# Designing a nanobody against an Arabidopsis Gnk2-homologous domain

The target is the Gnk2-homologous domain of putative cysteine-rich repeat secretory protein 27 from Arabidopsis thaliana.

Target sequence: YLHHKCNNTEGKYSHGSAFEKYINLALRAIDSDNYLNGFAYIERGEDPNKVFVMYQCRGDSYGSKCKSCISAAISGLRRRCPKSKGAVIWYDQCLFEISTINS

Starting nanobody, numbered sequentially along the chain: QVQLQESGGGLVQAGGSLRLSCAASGYIVSSGVMAWYRQAPGKEREFVAAINPAGLTDYADSVKGRFTISRDNAKNTVYLQMNSLKPEDTAVYYCAAIVRRGLRHTRYWGQGTQVTVSS

Here is the predicted structure of the unmutated complex.
Amino acid sequence: YLHHKCNNTEGKYSHGSAFEKYINLALRAIDSDNYLNGFAYIERGEDPNKVFVMYQCRGDSYGSKCKSCISAAISGLRRRCPKSKGAVIWYDQCLFEISTINS
Amino acid sequence: QVQLQESGGGLVQAGGSLRLSCAASGYIVSSGVMAWYRQAPGKEREFVAAINPAGLTDYADSVKGRFTISRDNAKNTVYLQMNSLKPEDTAVYYCAAIVRRGLRHTRYWGQGTQVTVSS
Repeated sequence: YLHHKCNNTEGKYSHGSAFEKYINLALRAIDSDNYLNGFAYIERGEDPNKVFVMYQCRGDSYGSKCKSCISAAISGLRRRCPKSKGAVIWYDQCLFEISTINS
Repeated sequence: QVQLQESGGGLVQAGGSLRLSCAASGYIVSSGVMAWYRQAPGKEREFVAAINPAGLTDYADSVKGRFTISRDNAKNTVYLQMNSLKPEDTAVYYCAAIVRRGLRHTRYWGQGTQVTVSS
């Protein structure tokens, strides 16, 4: 763990909300990722509840190393930024981000 | 400020190839995620491909292995090489810049370029 930032300026999302459903859909897509490319860009939902998630691993962290880092990052982000609509977390080997996307 | 102009669309037979270009102004294409989307008539716009500042790429399953996103920093241009085209690839293709503004992102769109794949 290196650092994190939470964005609560737009409020937090509620349990059972459309935003929460779309975050969970995006996280399920991450769980099924093979992590060979070291980068994923995932959108779920529709405006105004569209969710963007992204991960990036270091170039020397691929496959299981990338997956292990991202799993820790997701857990850490949800603990440090509970129900935030925007947040990013940095680990030594990876970063993970949840955000809104304005179009 | 941020302006994106797509080009390279057209009519092509199934199995053919096209290369789309997205020239940017008011924004450096290596500064954030650049992406391609497409929208077929009567359908929602869908993600096609993305490239991040490190040059790492991601693709929709429907185009993986056939399409390649790339970037030329000297020309401030992003490309989409489309090979083995199918009629279901027919759509308006949009370039997008995903610009980080603090802890959220603003997406800027180009005008789109039509790709039509005939059987």

All structures and binding effects described here are predicted by computation, and none has been measured.

## CDR2 and the surface around the target's Phe39

The binder's Asp58, in CDR2, rests against the target's Phe39 and Ala40 and hydrogen-bonds to the backbone of its Tyr41. What happens when p.Asp58Asn removes the charge but keeps the shape?

The variant comes out slightly behind the starting design in the prediction. Asn58 makes the same contacts, but the binder's Val33 leaves Phe39 and Tyr41, and its Asn52 loses a hydrogen bond to the target's Gln56. The small cost may therefore be indirect.

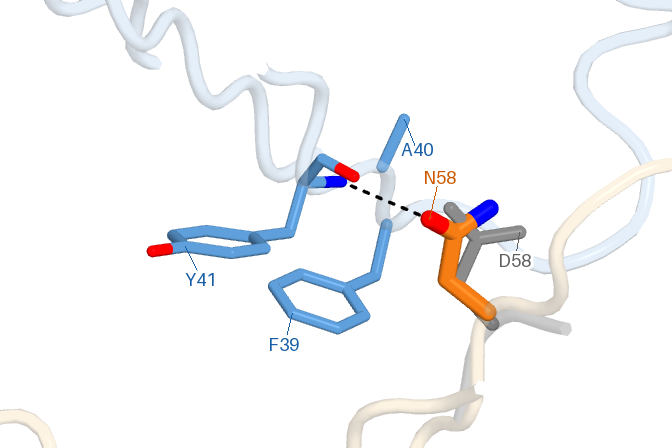
The p.Asp58Asn swap, with the old side chain in gray, the new one in orange, and target residues Phe39, Ala40 and Tyr41 in blue. Throughout, dashed lines are the polar contacts of just the one model drawn; some don't hold up in repeat predictions, and the text doesn't count them.

The binder's Asn52 lies against the target's Phe39 while bonding to Gln56. How does a hydrophobic replacement, p.Asn52Ile, fare?

It falls far behind in the prediction, and the nanobody cannot be placed reliably on the target. Isoleucine's side chain cannot form the bond to Gln56, which may help set the loop's position.

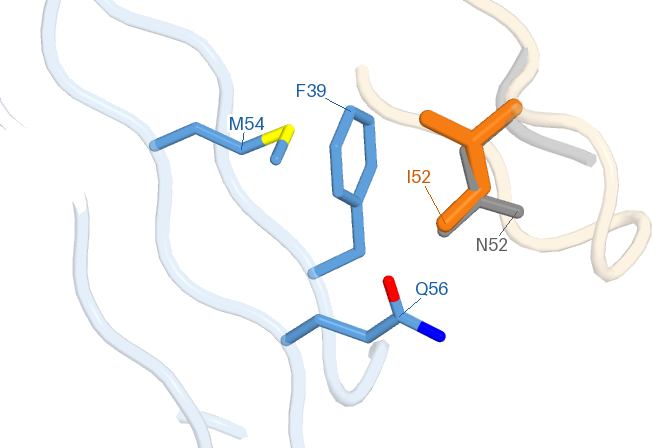
The p.Asn52Ile swap beside target residues Phe39, Met54 and Gln56.

What if p.Asn52Trp puts an aromatic ring at that same meeting point with Phe39 and Gln56?

Again the prediction leaves the variant far behind, with no trustworthy arrangement of the complex. Tryptophan is probably too large for a site that accommodates a small amide.

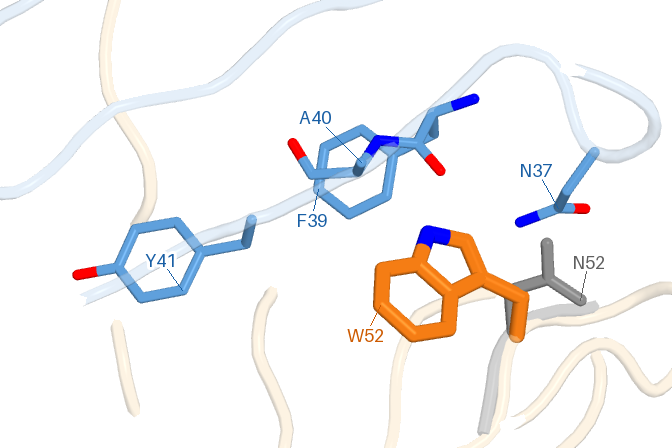
The p.Asn52Trp swap, with the old binder laid onto the new pose, near target residues Asn37, Phe39, Ala40 and Tyr41.

The binder's Ala50, Leu56 and Asp58 all touch the target's Phe39, and Ala50 also meets Tyr41. What comes of enlarging all three with p.Ala50Trp/p.Leu56Trp/p.Asp58Trp?

This design lands far behind in the prediction. There is no dependable pose to inspect, but three bulky rings may well crowd one another around a single phenylalanine.

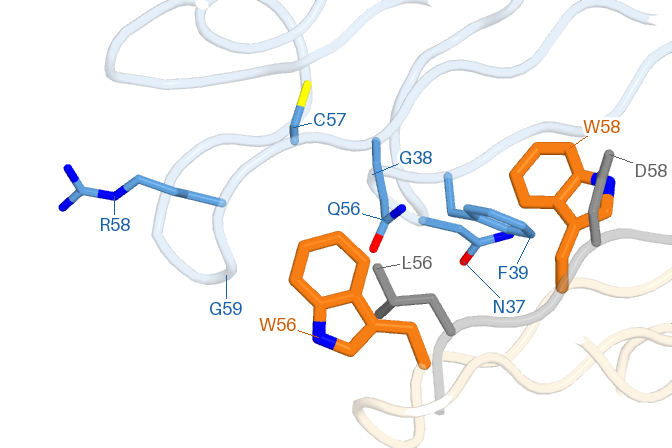
The p.Leu56Trp/p.Asp58Trp swaps, with target residues including Asn37, Phe39, Gln56 and Arg58.

In CDR1, Val33 contacts the target's Phe39 and Tyr41. In CDR2, Asn52 bonds to the target's Gln56, which Ala54 only grazes. Where does p.Val33Trp/p.Asn52Met/p.Ala54Lys leave the design?

It ends up far behind in the prediction, its placement uncertain. Losing Asn52 could be enough, judging by earlier rounds, though the added bulk and charge may contribute.

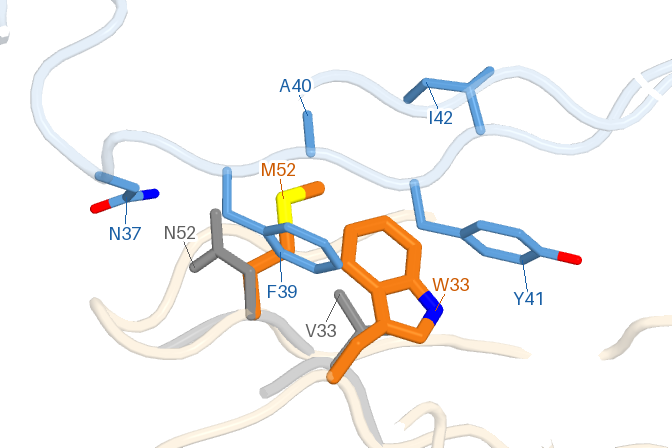
The p.Val33Trp/p.Asn52Met swaps, with the old binder overlaid on the new pose, near target residues Asn37, Phe39, Tyr41 and Ile42.

## CDR3 and the target's terminal segments

In CDR3, Arg104 forms a salt bridge with the target's Glu10. Its neighbour His105 touches the target's Phe52, hydrogen-bonds to Ser99, and pairs backbone to backbone with Thr100 and Asn102. What if both change along with the binder's Asn52, in p.Asn52Phe/p.Arg104His/p.His105Tyr?

The prediction puts this combination far behind and settles on no convincing pose. Every design lacking Asn52 has behaved this way, so the round says little about either CDR3 swap.

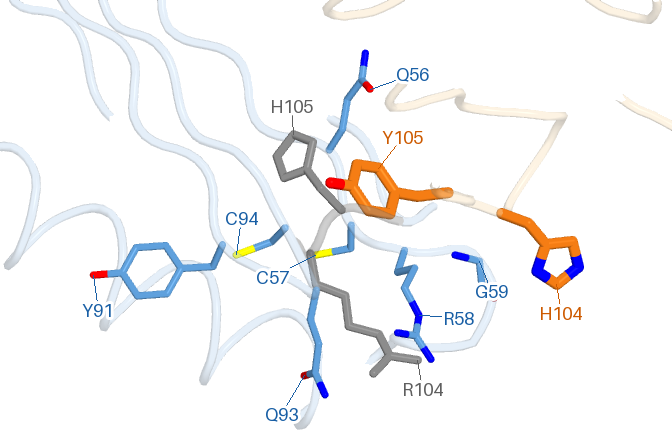
The p.Arg104His/p.His105Tyr swaps, with the old binder laid onto the new pose, near target residues Gln56, Arg58, Tyr91 and Gln93.

Suppose only His105 changes, where it meets the target's Phe52 and Ser99. What does a flexible, positive side chain do in p.His105Lys?

Lysine comes out behind in the prediction. It gains a salt bridge to the target's Glu97 but gives up Phe52, Ser99 and the backbone bond to Thr100, while the binder's Val33 and Ile98 lose their contacts with Tyr41. The charge pair apparently does not repay the lost fit.

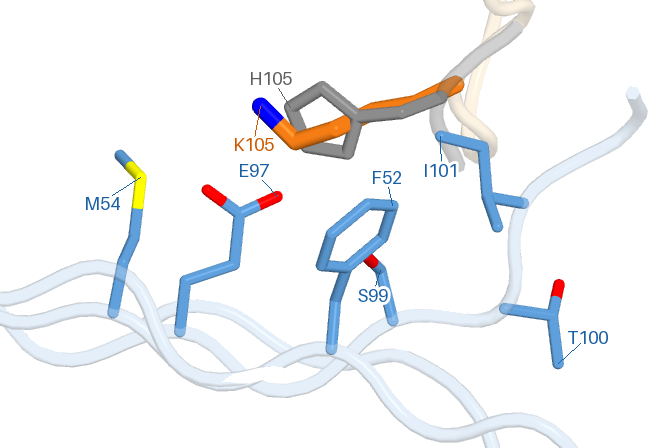
The p.His105Lys swap among target residues Phe52, Glu97, Ser99 and Thr100.

The starting sequence is still the best design so far. Its Ile28 in CDR1 and Gly102 in CDR3 have no lasting contact with the target, while Asp58 meets Phe39, Ala40 and the Tyr41 backbone. What should we expect from p.Ile28Thr/p.Asp58Ala/p.Gly102Asp?

The design comes out far ahead in the prediction, and all three swaps are carried forward. Thr28 makes no steady contact, Ala58 keeps only Phe39, and Asp102 gains a backbone hydrogen bond with the target's Asn7. The binder's Leu103 now also reaches the target's Gly86, Ala87 and Val88, although Val33 leaves Phe39 and Ile98 leaves the target's Ile101. A better-seated CDR3 is a plausible explanation, as is no longer burying a polar group at position 58, but no swap can be credited alone.

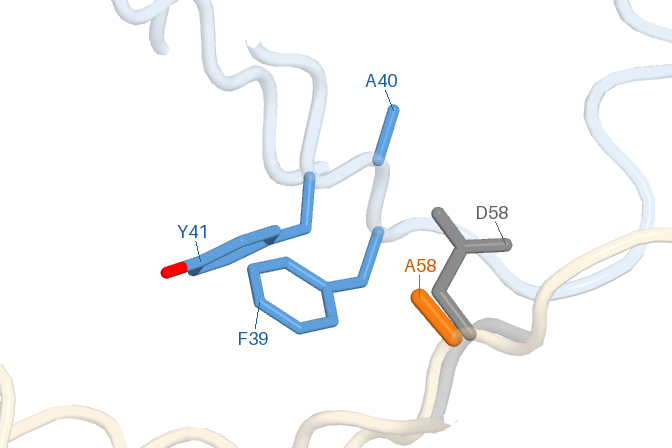
The p.Asp58Ala swap beside target residues Phe39, Ala40 and Tyr41.

## The aromatic patch at the target's Tyr41 and Phe52

In this new background, the binder's Ala54 skims Gln56, Ile98 leans on Tyr41, and Asp102 has its backbone bond with Asn7. How does p.Ala54His/p.Ile98Arg/p.Asp102Asn compare?

It drops far behind in the prediction. His54 bonds to Gln56, and Arg98 reaches the target's Phe52, Ser99 and Glu97. However, position 98 no longer covers Tyr41, the binder's Arg100 loses its own salt bridge to Glu97, and Asn102 has no stable contact. Arg98 may simply take over an existing charge pair at the expense of hydrophobic packing.

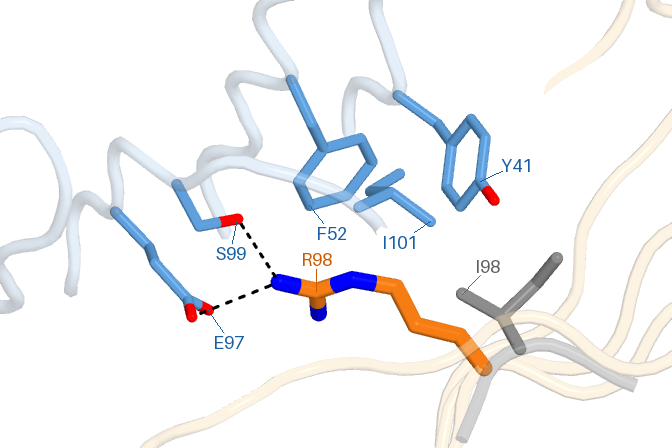
The p.Ile98Arg swap among target residues Tyr41, Phe52, Glu97 and Ser99.

The binder's Val33 now rests only on Tyr41. Does one more carbon, through p.Val33Leu, make a difference?

Leucine edges slightly ahead in the prediction and joins the best design so far. It touches the target's Phe39, Tyr41 and Phe52, suggesting that its extra reach fills a hydrophobic gap among these rings.

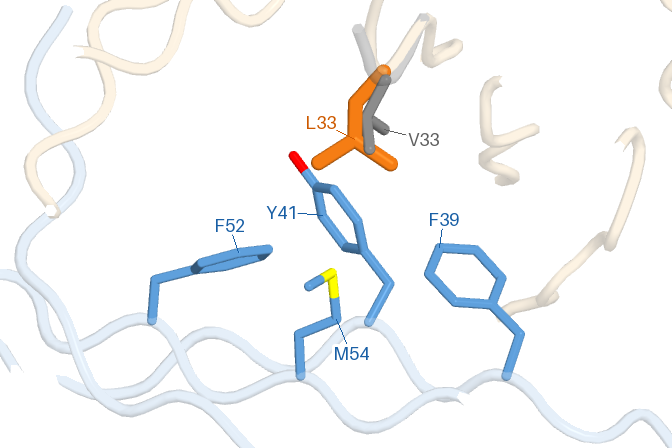
The p.Val33Leu swap with target residues Phe39, Tyr41, Phe52 and Met54.

## The strand bearing the target's Glu97, and the flanking loops

The binder's His105 now lies against the target's Phe52 and Ile101, still bonding to Ser99 and the strand's backbone. How is a negative charge received there, with p.His105Glu?

The prediction places it far behind. Glu105 keeps the backbone pairing and Phe52, but trades Ser99 and Ile101 for packing and a hydrogen bond with Tyr41. The binder's framework Tyr37 loses its bond to Tyr41, and Leu33 loses Phe52. Repulsion from the target's Glu97 may steer the glutamate toward a patch that is already occupied.

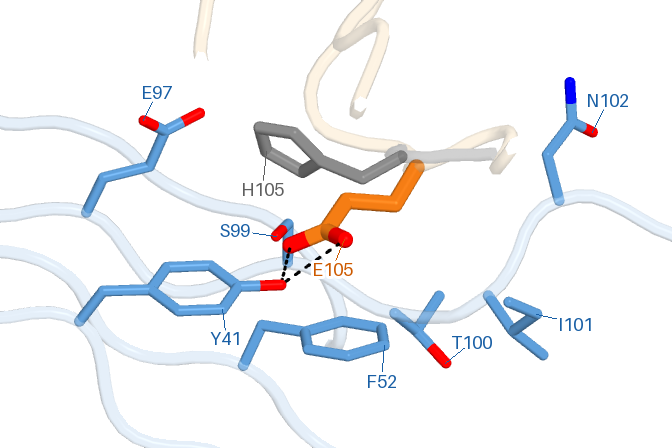
The p.His105Glu swap among target residues Tyr41, Phe52, Glu97 and Ser99.

Over in CDR2, Thr57 just brushes the target's Asn37 and Phe39. What does p.Thr57Leu change?

The two designs come out about level in the prediction, so threonine stays. Leucine makes the same glancing contacts, probably because this position offers little surface to bury. Elsewhere, the binder's Arg107 picks up the target's Ser103, with no evident benefit.

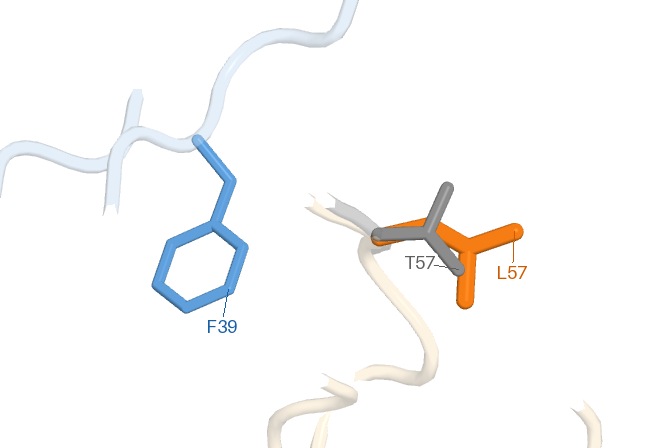
The p.Thr57Leu swap beside the target's Phe39.

Return to the binder's Ala54 near Gln56, Ile98 on Tyr41, and His105 against Phe52, Ser99 and Ile101. What is the net effect of p.Ala54Asp/p.Ile98Leu/p.His105Tyr?

The prediction is roughly a tie, and these swaps are left out. Asp54 hydrogen-bonds to Gln56, and Leu98 keeps Tyr41. Tyr105 retains Phe52, Ile101 and the backbone pairing while bonding to Glu97, but Arg107 slips off Ile101. Either each swap is tolerated or their gains and losses cancel.

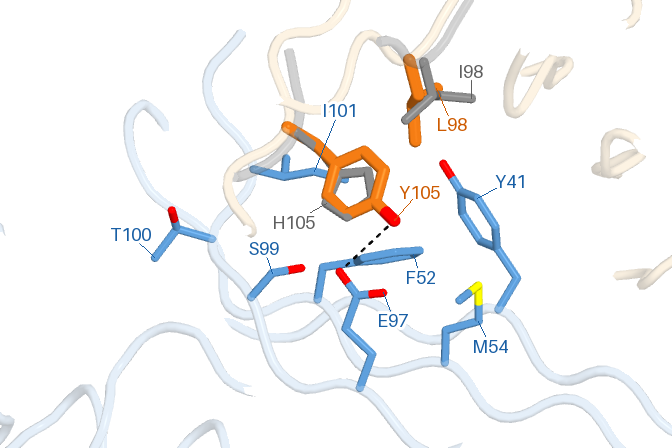
The p.Ile98Leu/p.His105Tyr swaps with target residues Tyr41, Phe52, Glu97 and Ile101.

His105 sets a small ring against the target's Phe52 and Ile101. What happens with the double ring of p.His105Trp?

Tryptophan finishes behind in the prediction. It spreads over the target's Tyr41, Met54, Glu97, Ser99 and Ile101 and bonds to Glu97, yet loses Phe52 and the backbone bond to Thr100, just as lysine does. Leu33 also parts from Phe52. The larger ring seems to gain surface by disturbing the surrounding fit.

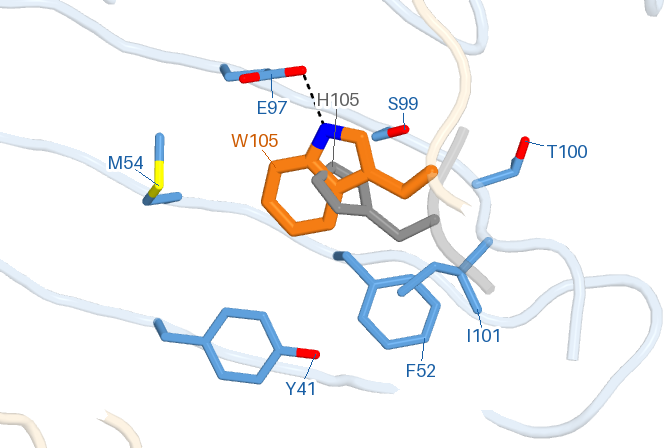
The p.His105Trp swap among target residues Tyr41, Phe52, Met54 and Glu97.

And if that histidine, with its Ser99 bond and its contacts to Phe52 and Ile101, gives way to arginine in p.His105Arg?

This variant moves slightly ahead in the prediction and becomes the best design so far. Arg105 exchanges the Ser99 bond for a salt bridge with Glu97 while keeping Phe52, Ile101 and the backbone pairing with Thr100 and Asn102. The binder's Thr106 also gains a hydrogen bond to Asn102. Lysine, in an earlier background, reaches Glu97 too, so arginine's advantage probably lies in adding the charge while preserving the packing.

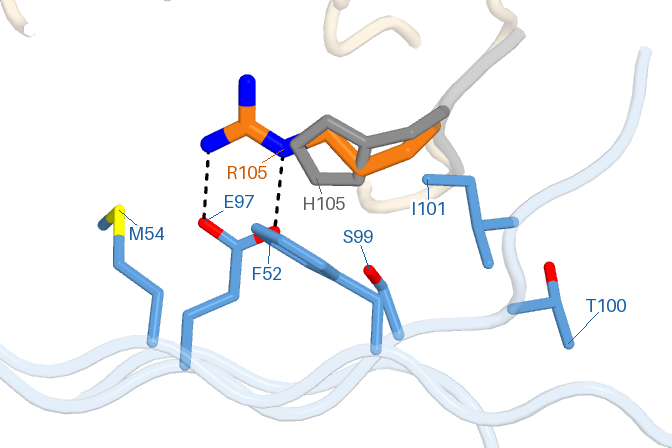
The p.His105Arg swap among target residues Phe52, Glu97, Thr100 and Ile101.

The binder's Gly32 in CDR1 has no regular partner on the target, Ile98 sits on Tyr41, and Arg105 pairs with Glu97. How does the more hydrophobic set p.Gly32Leu/p.Ile98Phe/p.Arg105Trp do?

It trails far behind in the prediction. Leu32 finds no partner either, Phe98 stays on Tyr41, and Trp105 keeps Phe52 and the backbone pairing but replaces the salt bridge with hydrogen bonds to Glu97 and Ser99. The binder's Leu33 and Ala50 both lose Phe39, and Ala50 loses Tyr41, so the combined bulk may lift them off the aromatic patch.

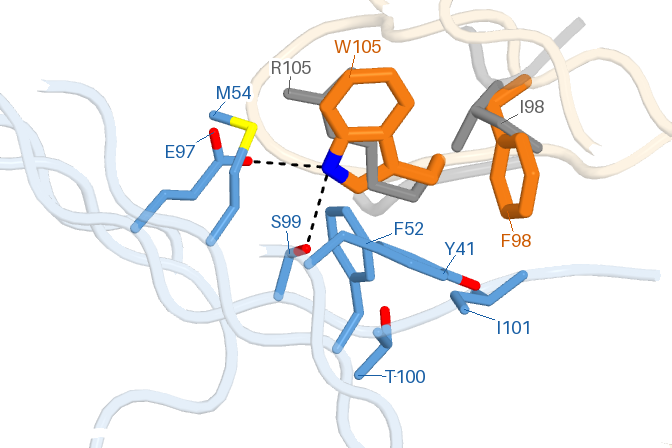
The p.Ile98Phe/p.Arg105Trp swaps with target residues Tyr41, Phe52, Glu97 and Ser99.

The binder's Leu56 touches Phe39, and Thr106 bonds to Asn102. Its Arg107 forms a salt bridge with the target's Glu43, rests on Ile101 and pairs with the Asn102 backbone, but also lies near the target's positive Lys50. What follows from p.Leu56Phe/p.Thr106Ser/p.Arg107Leu?

The result is far behind in the prediction, with no reliable docking. Losing the Glu43 salt bridge may outweigh any relief from Lys50, or Phe56 may crowd Phe39; this round cannot separate the possibilities.

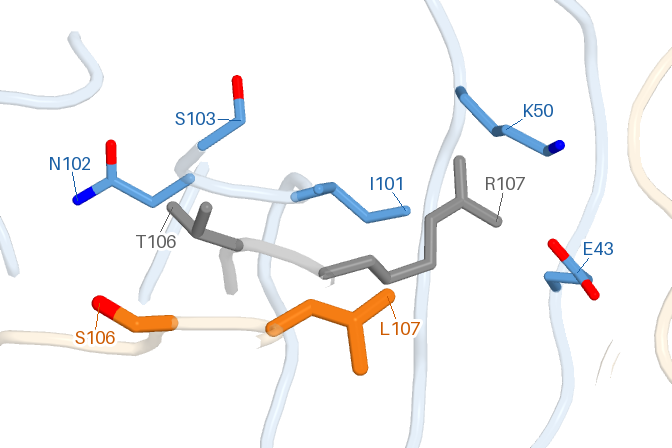
The p.Thr106Ser/p.Arg107Leu swaps near target residues Glu43, Lys50, Ile101 and Asn102.

## The whole interface

The best design overall carries p.Ile28Thr/p.Val33Leu/p.Asp58Ala/p.Gly102Asp/p.His105Arg. It comes out far ahead of the start in the prediction, with a confidently modelled interface.

Final sequence: QVQLQESGGGLVQAGGSLRLSCAASGYTVSSGLMAWYRQAPGKEREFVAAINPAGLTAYADSVKGRFTISRDNAKNTVYLQMNSLKPEDTAVYYCAAIVRRDLRRTRYWGQGTQVTVSS

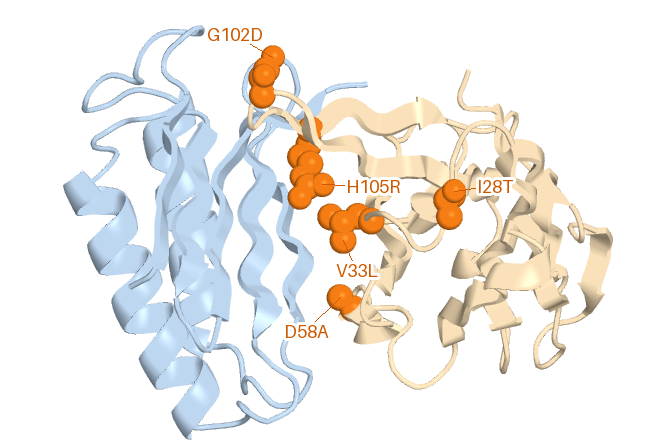
The final complex, with the target in pale blue, the binder in pale orange, and side chains that differ from the start as orange spheres.

So what does this target want from a binder? Over its Phe39, Tyr41 and Phe52, the predictions favor small and medium aliphatic side chains: the binder's Leu33, Ala50, Leu56, Ala58 and Ile98, supported by framework Tyr37 and Phe47. At the edge of that patch they favor keeping the binder's small, polar Asn52, bonded to the target's Gln56.

Along CDR3, they favor arginines facing the target's glutamates: Arg100 and Arg105 at Glu97, Arg104 at Glu10, and Arg107 at Glu43. Binder position 105 does best when it also preserves packing on Phe52 and backbone pairing with Thr100 and Asn102. The hydrophobic Leu103 covers the target's Lys5 to Asn7, Gly86 and Val88. Several of these roles are read from contacts alone, and Thr28, Ala58 and Asp102 are supported only as a group.

The predictions argue against replacing Asn52, crowding the aromatic patch with several large rings, or placing glutamate, lysine or tryptophan at position 105. They tend to favor a new contact when the packing and backbone pairing around it stay largely intact.